User: The target is S-protein homolog 2, from the Brassicaceae, possibly just one domain of it. The binder is a helical minibinder of 63 residues.

Target: MDIPKQYLSLFILIIFITTKLSQADHKNDIPVPNDPSSTNSVFPTSKRTVEINNDLGNQLTLLYHCKSKDDDLGNRTLQPGESWSFSFGRQFFGRTLYFCSFSWPNESHSFDIYKDHRDSGGDNKCESDRCVWKIRRNGPCRFNDETKQFDLCYPWNKSLY

Starting binder: QQLTPLDQQELQFGMQQMQNINQLSPQQRDELFRGFGMHLYRVYLKLRFGMDDDDLDEDQRRQ

Predicted structure:
Amino acid sequence: MDIPKQYLSLFILIIFITTKLSQADHKNDIPVPNDPSSTNSVFPTSKRTVEINNDLGNQLTLLYHCKSKDDDLGNRTLQPGESWSFSFGRQFFGRTLYFCSFSWPNESHSFDIYKDHRDSGGDNKCESDRCVWKIRRNGPCRFNDETKQFDLCYPWNKSLY
Amino acid sequence: QQLTPLDQQELQFGMQQMQNINQLSPQQRDELFRGFGMHLYRVYLKLRFGMDDDDLDEDQRRQ
């Protein structure tokens, strides 16, 4: 669908004004106290679940820490072959990002374990509400609903250290 | 650069709700303006400054 440039310019101007006025805080997932917005919402919401599996091999324990701008999921460990999962509510216009550090002896890495434009949009999105990852030494691989294999493999994020 | 399929879907939805604005409660209108407003700002950054989704993600990580 082509959007006429006149409308885009008008919307952008309005957005500049409203964004500056409401640069406000904020958390994406908030019910304000006593605010019934979740029951009267215009926007569809959906639950997403991310599952992390330790597939390092060599009996290695995986240490990891995941967070978003609003949530800190804490320092955690997975024994060989163990899995862990977390869930969140995806807002229709939101851009949810969870990013994690992963480490084991002599190795420290980072990866964005969930982001909307990769995992809920585009060609390789999770087809269900569950995005399942295997953490391997060379990088994480996600379950591909088309092939039924963990063949969507990504490099670790570039080092920030 | 190019808008993703998700960006386009969200634009279409927001435009449809704007056409229906008289049917919305004041609370629903506020939610629409805030949510669609953020979306339009992200689209503006992509079109005006050439940012991609990775650039927007990096900005979010710094927050």

Where does it sit?

Reply: Binder helices 1 and 2 cover the target's V42, F43, F92 and F93, while helix 3 meets a charged patch around the target's R95, D112 and K115. All structures and binding effects here are computed predictions, not measurements.

User: What does F49Y do? The binder's F49, in helix 2, has no stable target contact.

Reply: Predicted binding is unchanged, and the edit is not kept. The pose shifts, but the added hydroxyl finds no lasting partner.

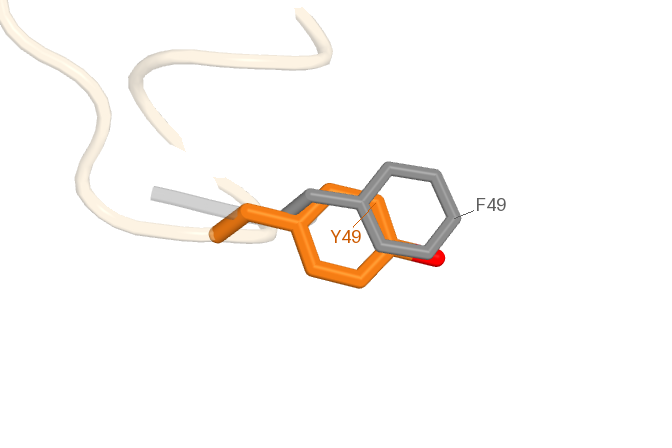
F49Y, with no target residue near enough to draw; close-ups show old side chains gray, new ones orange and target residues blue. In every panel, a dashed line is a polar contact in that particular model; the text counts only contacts that most of the models share.

User: And D59K? D59, in helix 3, also lacks a steady contact.

Reply: Predicted affinity increases, making this the best design so far. K59 has no steady partner either, but the binder shifts and its D57 packs against the target's H117. Reversing a charge in this acidic stretch may help indirectly.

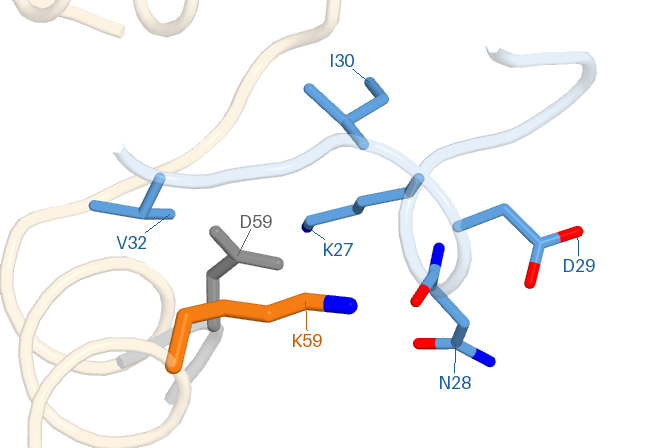
D59K near target K27, N28, D29, I30 and V32.

User: What about Y41L in helix 2, where tyrosine grazes the target's I30 and P31?

Reply: Predicted affinity stays about level, so Y41 remains. Leucine makes no lasting contact. The binder's E10 gains a salt bridge to target R90 while its F13 leaves target F93, changes that may offset each other.

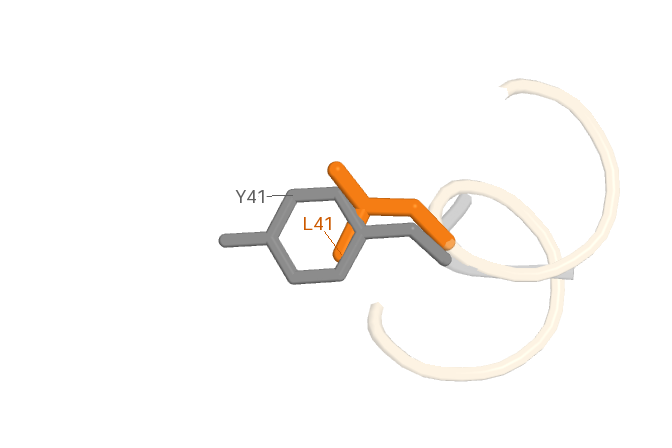
Y41L, with no target residue in drawing range.

User: And Y41F, at that same lightly touching tyrosine?

Reply: Predicted binding is unchanged, and the edit is dropped. Phenylalanine holds no target contact, though the E10 bridge appears again. The hydroxyl seems dispensable.

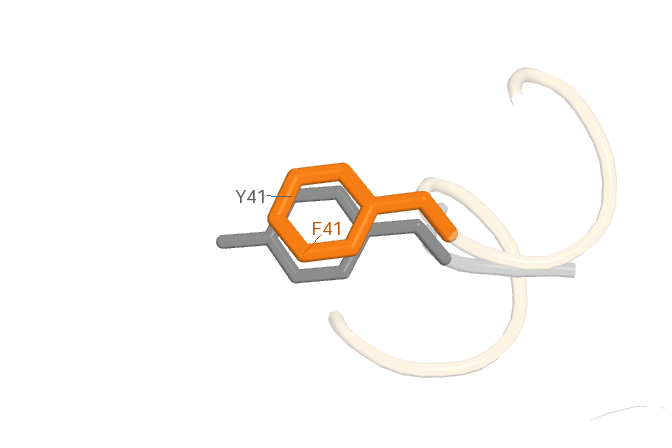
Y41F, with no target residue close enough to show.

User: L56, in helix 3, touches nothing consistently. What does L56W do?

Reply: It leaves predicted affinity much the same and is not kept. Tryptophan lies against target R95, but the binder's D57 swaps packing on H117 for L97, and its Q60 loses L97. This looks like an even trade.

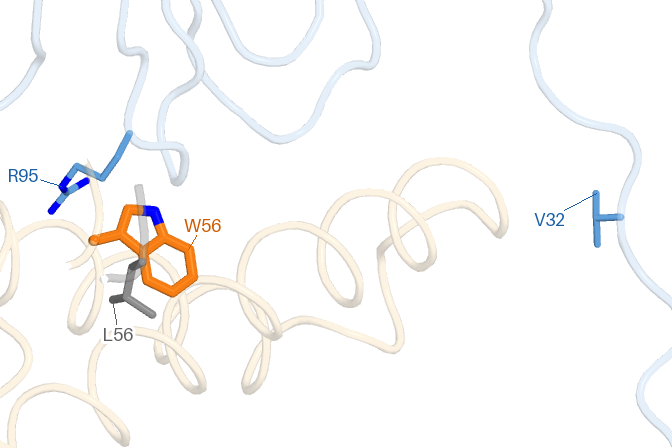
L56W beside target V32 and R95.

User: How about E58R? E58, in helix 3, brushes the target's L160.

Reply: Predicted binding is unchanged, so E58 stays. Arginine packs against target Y161, and the binder gains contacts with K27, N34 and P36, but these apparently add little.

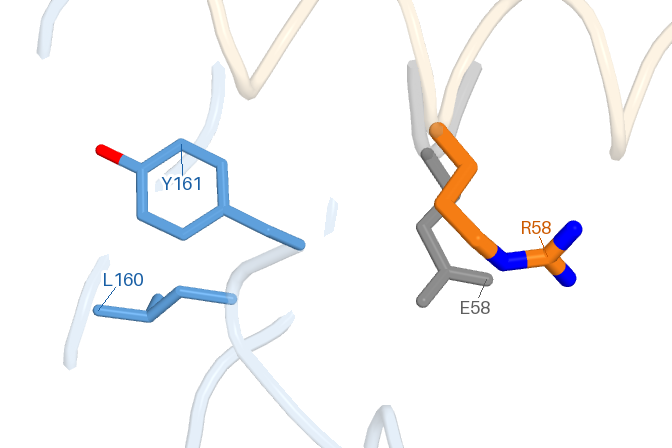
E58R with target L160 and Y161.

User: G35, in helix 2, only skims the target's P36 and F93. What happens with G35K?

Reply: This candidate is predicted to bind more weakly and is set aside. Lysine reaches target F43 and F93, probably bringing its charge into a greasy patch where shedding water is costly.

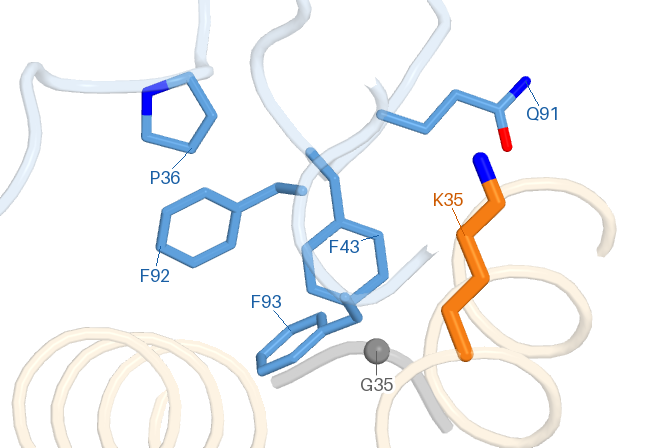
G35K among target P36, F43, Q91, F92 and F93.

User: And R42K? R42, in helix 2, rests against the target's R95, positive beside positive.

Reply: Predicted binding is improved, and this becomes the best design so far. K42 still touches R95, but the close pairing of like charges is gone, and the binder's Q60 gains a hydrogen bond to R95. Lysine is also positive, so placement of the charge probably matters.

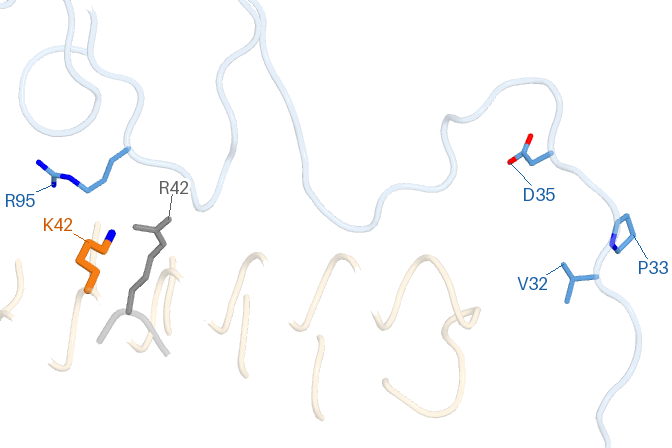
R42K with target V32, P33, D35 and R95.

User: What does F49Y do on this background, where F49 still has no steady contact?

Reply: Predicted affinity hardly moves, and the edit is left out. Tyrosine again finds no stable partner.

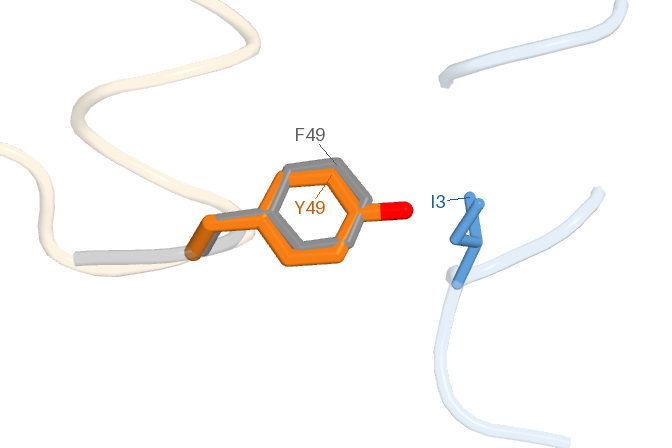
F49Y near target I3.

User: R61, in helix 3, packs against target F99 and forms a salt bridge with D112. What about R61Q?

Reply: Predicted affinity decreases sharply, so R61 stays. Glutamine sits against target R95 and L97 instead, and the binder's D57 loses its bridge to K115. A shorter, neutral side chain presumably cannot anchor the helix at D112.

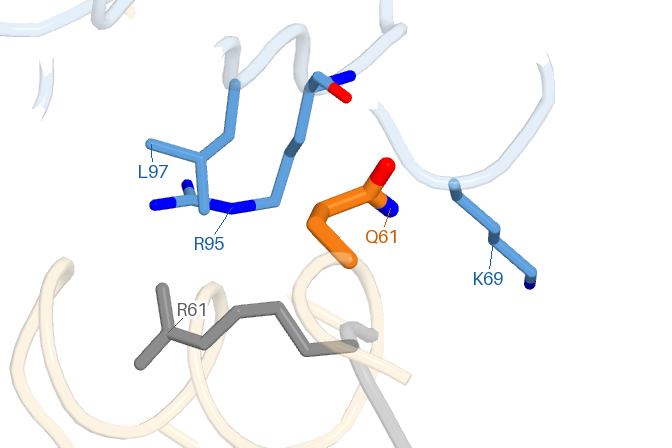
R61Q with target K69, R95 and L97.

User: What about G35L together with F49Y? G35 just grazes target F93, and F49 has no lasting contact.

Reply: The pair is predicted to bind more tightly, and both edits enter the best design so far. L35 packs against target F43 and F93, while Y49 stays unengaged. Binder P5 and L6 reach target G122 and D116, and E10 hydrogen bonds to F93's backbone. Since F49Y alone is neutral, leucine is the likelier cause, though it is never tried alone. It offers these rings a hydrocarbon surface without lysine's charge.

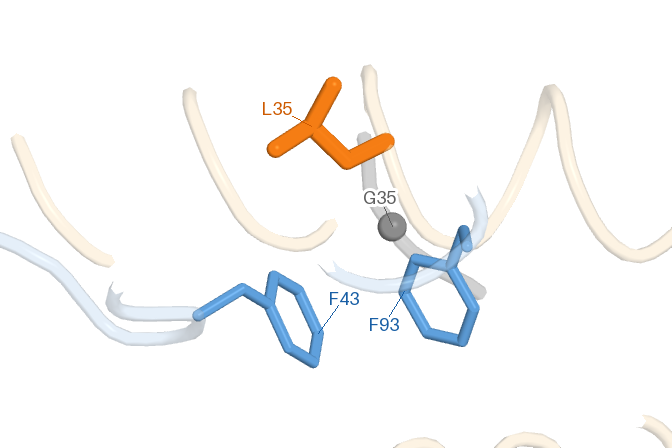
G35L against target F43 and F93.

User: K42 now hydrogen bonds to the backbone of target F93. What does K42R do?

Reply: It is predicted to impair binding, so lysine stays. Arginine gives up that bond and again brings its charge close to R95, and the recent P5, L6 and E10 contacts disappear. Repulsion from R95 would fit both swaps at this position.

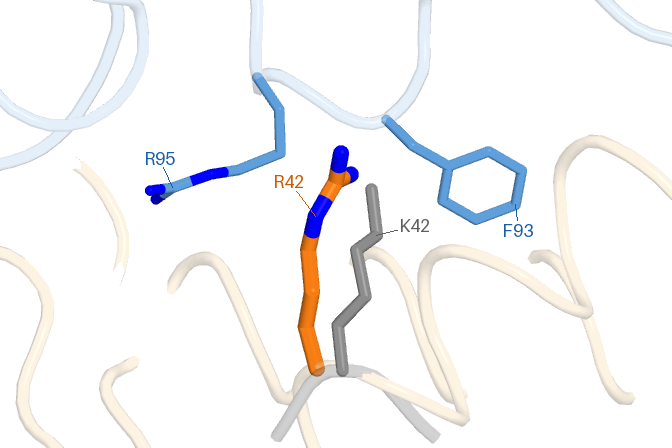
K42R beside target F93 and R95.

User: And R61Y, replacing the arginine that meets target F99 and D112?

Reply: Predicted binding is greatly reduced, and the candidate is discarded. Like glutamine, tyrosine moves to R95 and L97, and the binder's K42 and K46 end up near R95's positive charge. Bulk apparently cannot replace the salt bridge.

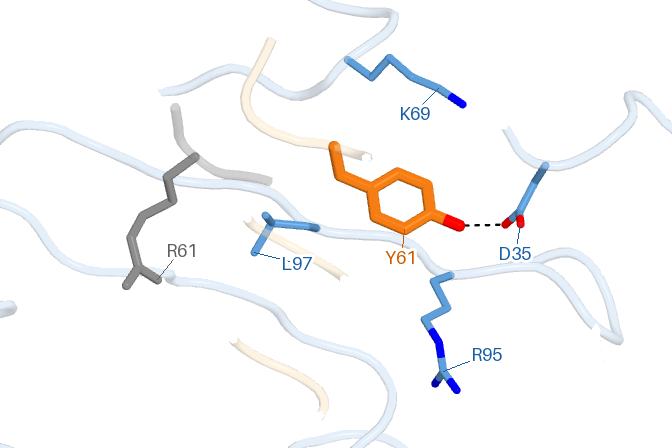
R61Y with target D35, K69, R95 and L97.

User: M15, in helix 1, leans on the target's T18. How does M15F fare?

Reply: Predicted affinity is about the same, so M15 remains. Phenylalanine loses the T18 contact, which suggests it contributes little.

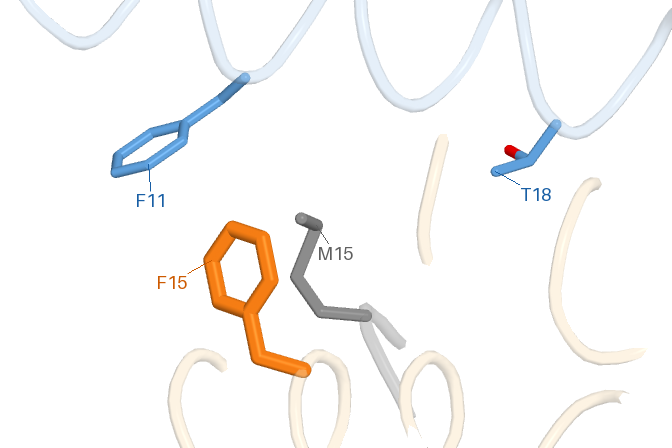
M15F near target F11 and T18.

User: What about Y41L here, where Y41 has no steady target contact?

Reply: Predicted affinity is higher, making this the best design so far. Leucine only brushes target L8, but binder P26, F33 and Y44 now pack against H26, T18 and L8 respectively, while M15 leaves T18. The smaller side chain may let helix 2 settle differently. The same edit is neutral earlier, so its effect seems to depend on the background.

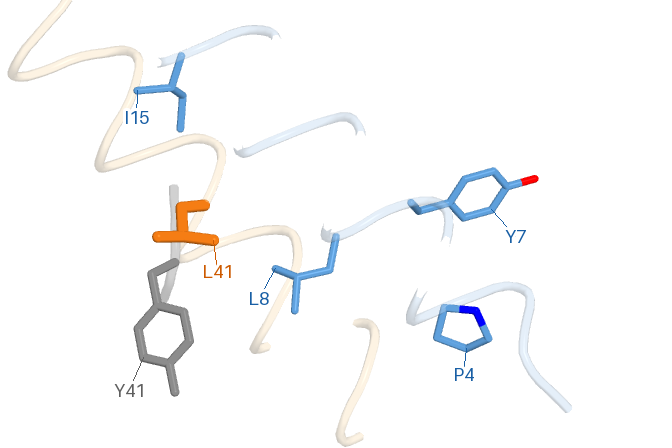
Y41L with target P4, Y7, L8 and I15.

User: What do E10F and H39Y do together? E10, in helix 1, bridges to target R90, packs against F92 and F93, and hydrogen bonds to F93's backbone. H39, in helix 2, also touches F93.

Reply: The candidate is predicted to bind far more weakly, and neither edit is kept. Both new rings retain the packing, but F10 can form neither the salt bridge nor the hydrogen bond. That is a plausible cause, although the two edits cannot be separated.

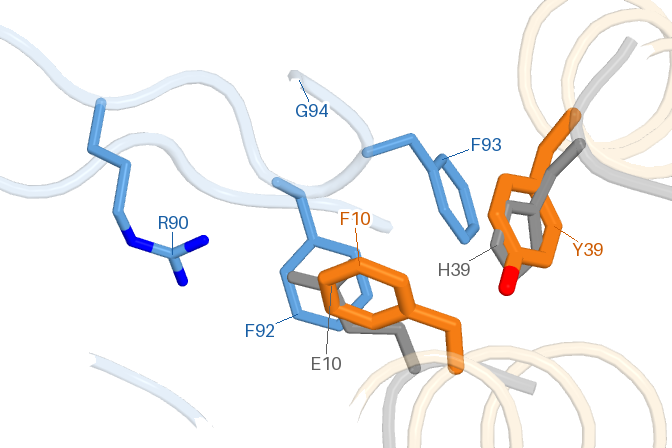
E10F and H39Y with target R90, F92, F93 and G94.

User: And E10D alone, at that glutamate contacting R90, F92 and F93?

Reply: Predicted affinity is much lower, so E10 stays. Aspartate keeps the same contacts, so they do not explain the drop. However, binder Q17 and L24 lose target V42, and T4 loses H117. The shorter side chain may hold its partners only by pulling the binder out of position.

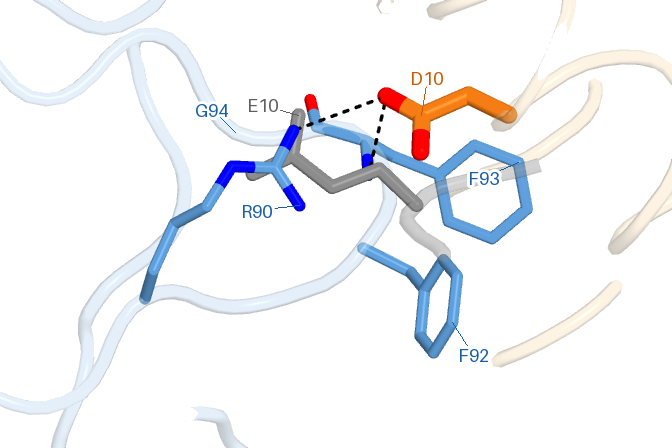
E10D with target R90, F92, F93 and G94.

User: D57, in helix 3, bridges to target R95 and K115 and hydrogen bonds to H117, but lies near the negative D112. What does D57A do?

Reply: Predicted binding is strongly reduced, and D57 is retained. Alanine merely grazes L97 and D112. The binder's D54 picks up K115 and H117, apparently without compensating. D57's polar network probably outweighs any repulsion from D112.

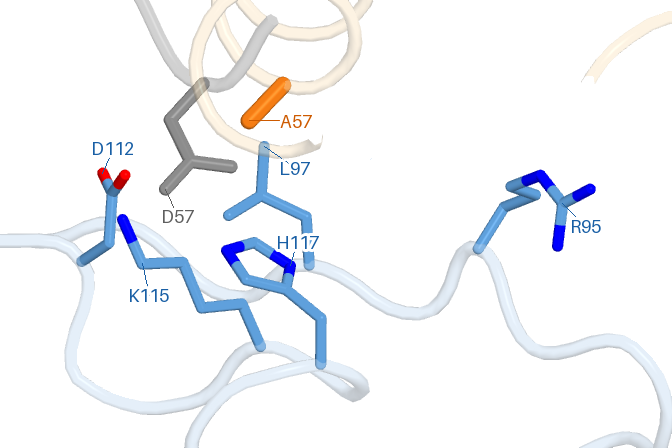
D57A among target R95, L97, D112, K115 and H117.

User: Which design comes out best, and what does this target want?

Reply: The best carries G35L, Y41L, R42K, F49Y and D59K. It is predicted to bind far more tightly than the start, with a confidently modelled interface.

Final binder: QQLTPLDQQELQFGMQQMQNINQLSPQQRDELFRLFGMHLLKVYLKLRYGMDDDDLDEKQRRQ

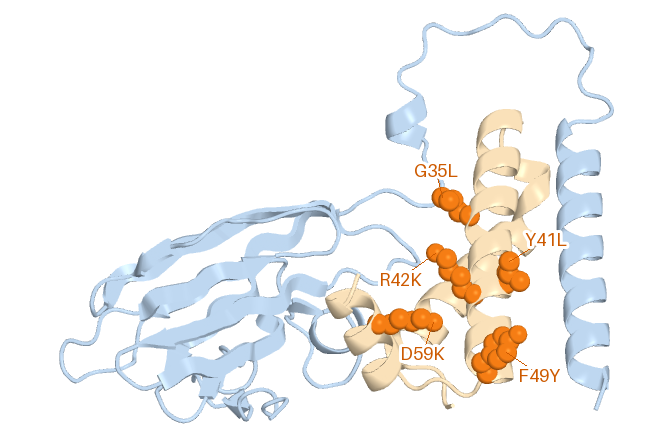
The whole final complex, with the target pale blue, the binder pale orange and side chains that differ from the start as orange spheres.

The predictions favor a hydrophobic face over the target's F43, F92 and F93, supplied by binder F13, L32, L35 and F36. Beside it, binder E31 hydrogen bonds to target S41 and the neighboring backbone.

They also favor precisely placed charges: glutamate at binder position 10 for target R90, aspartate at 57 for R95, K115 and H117, and arginine at 61 for D112 and F99. Lysine at 42 and 59 and leucine at 41 seem to help through the overall pose, while the edits tried at 15, 49, 56 and 58 matter little alone.

They disfavor lysine at 35 against the aromatic patch, arginine at 42 beside the target's R95, a shorter acid at 10, and neutral replacements at 57 or 61.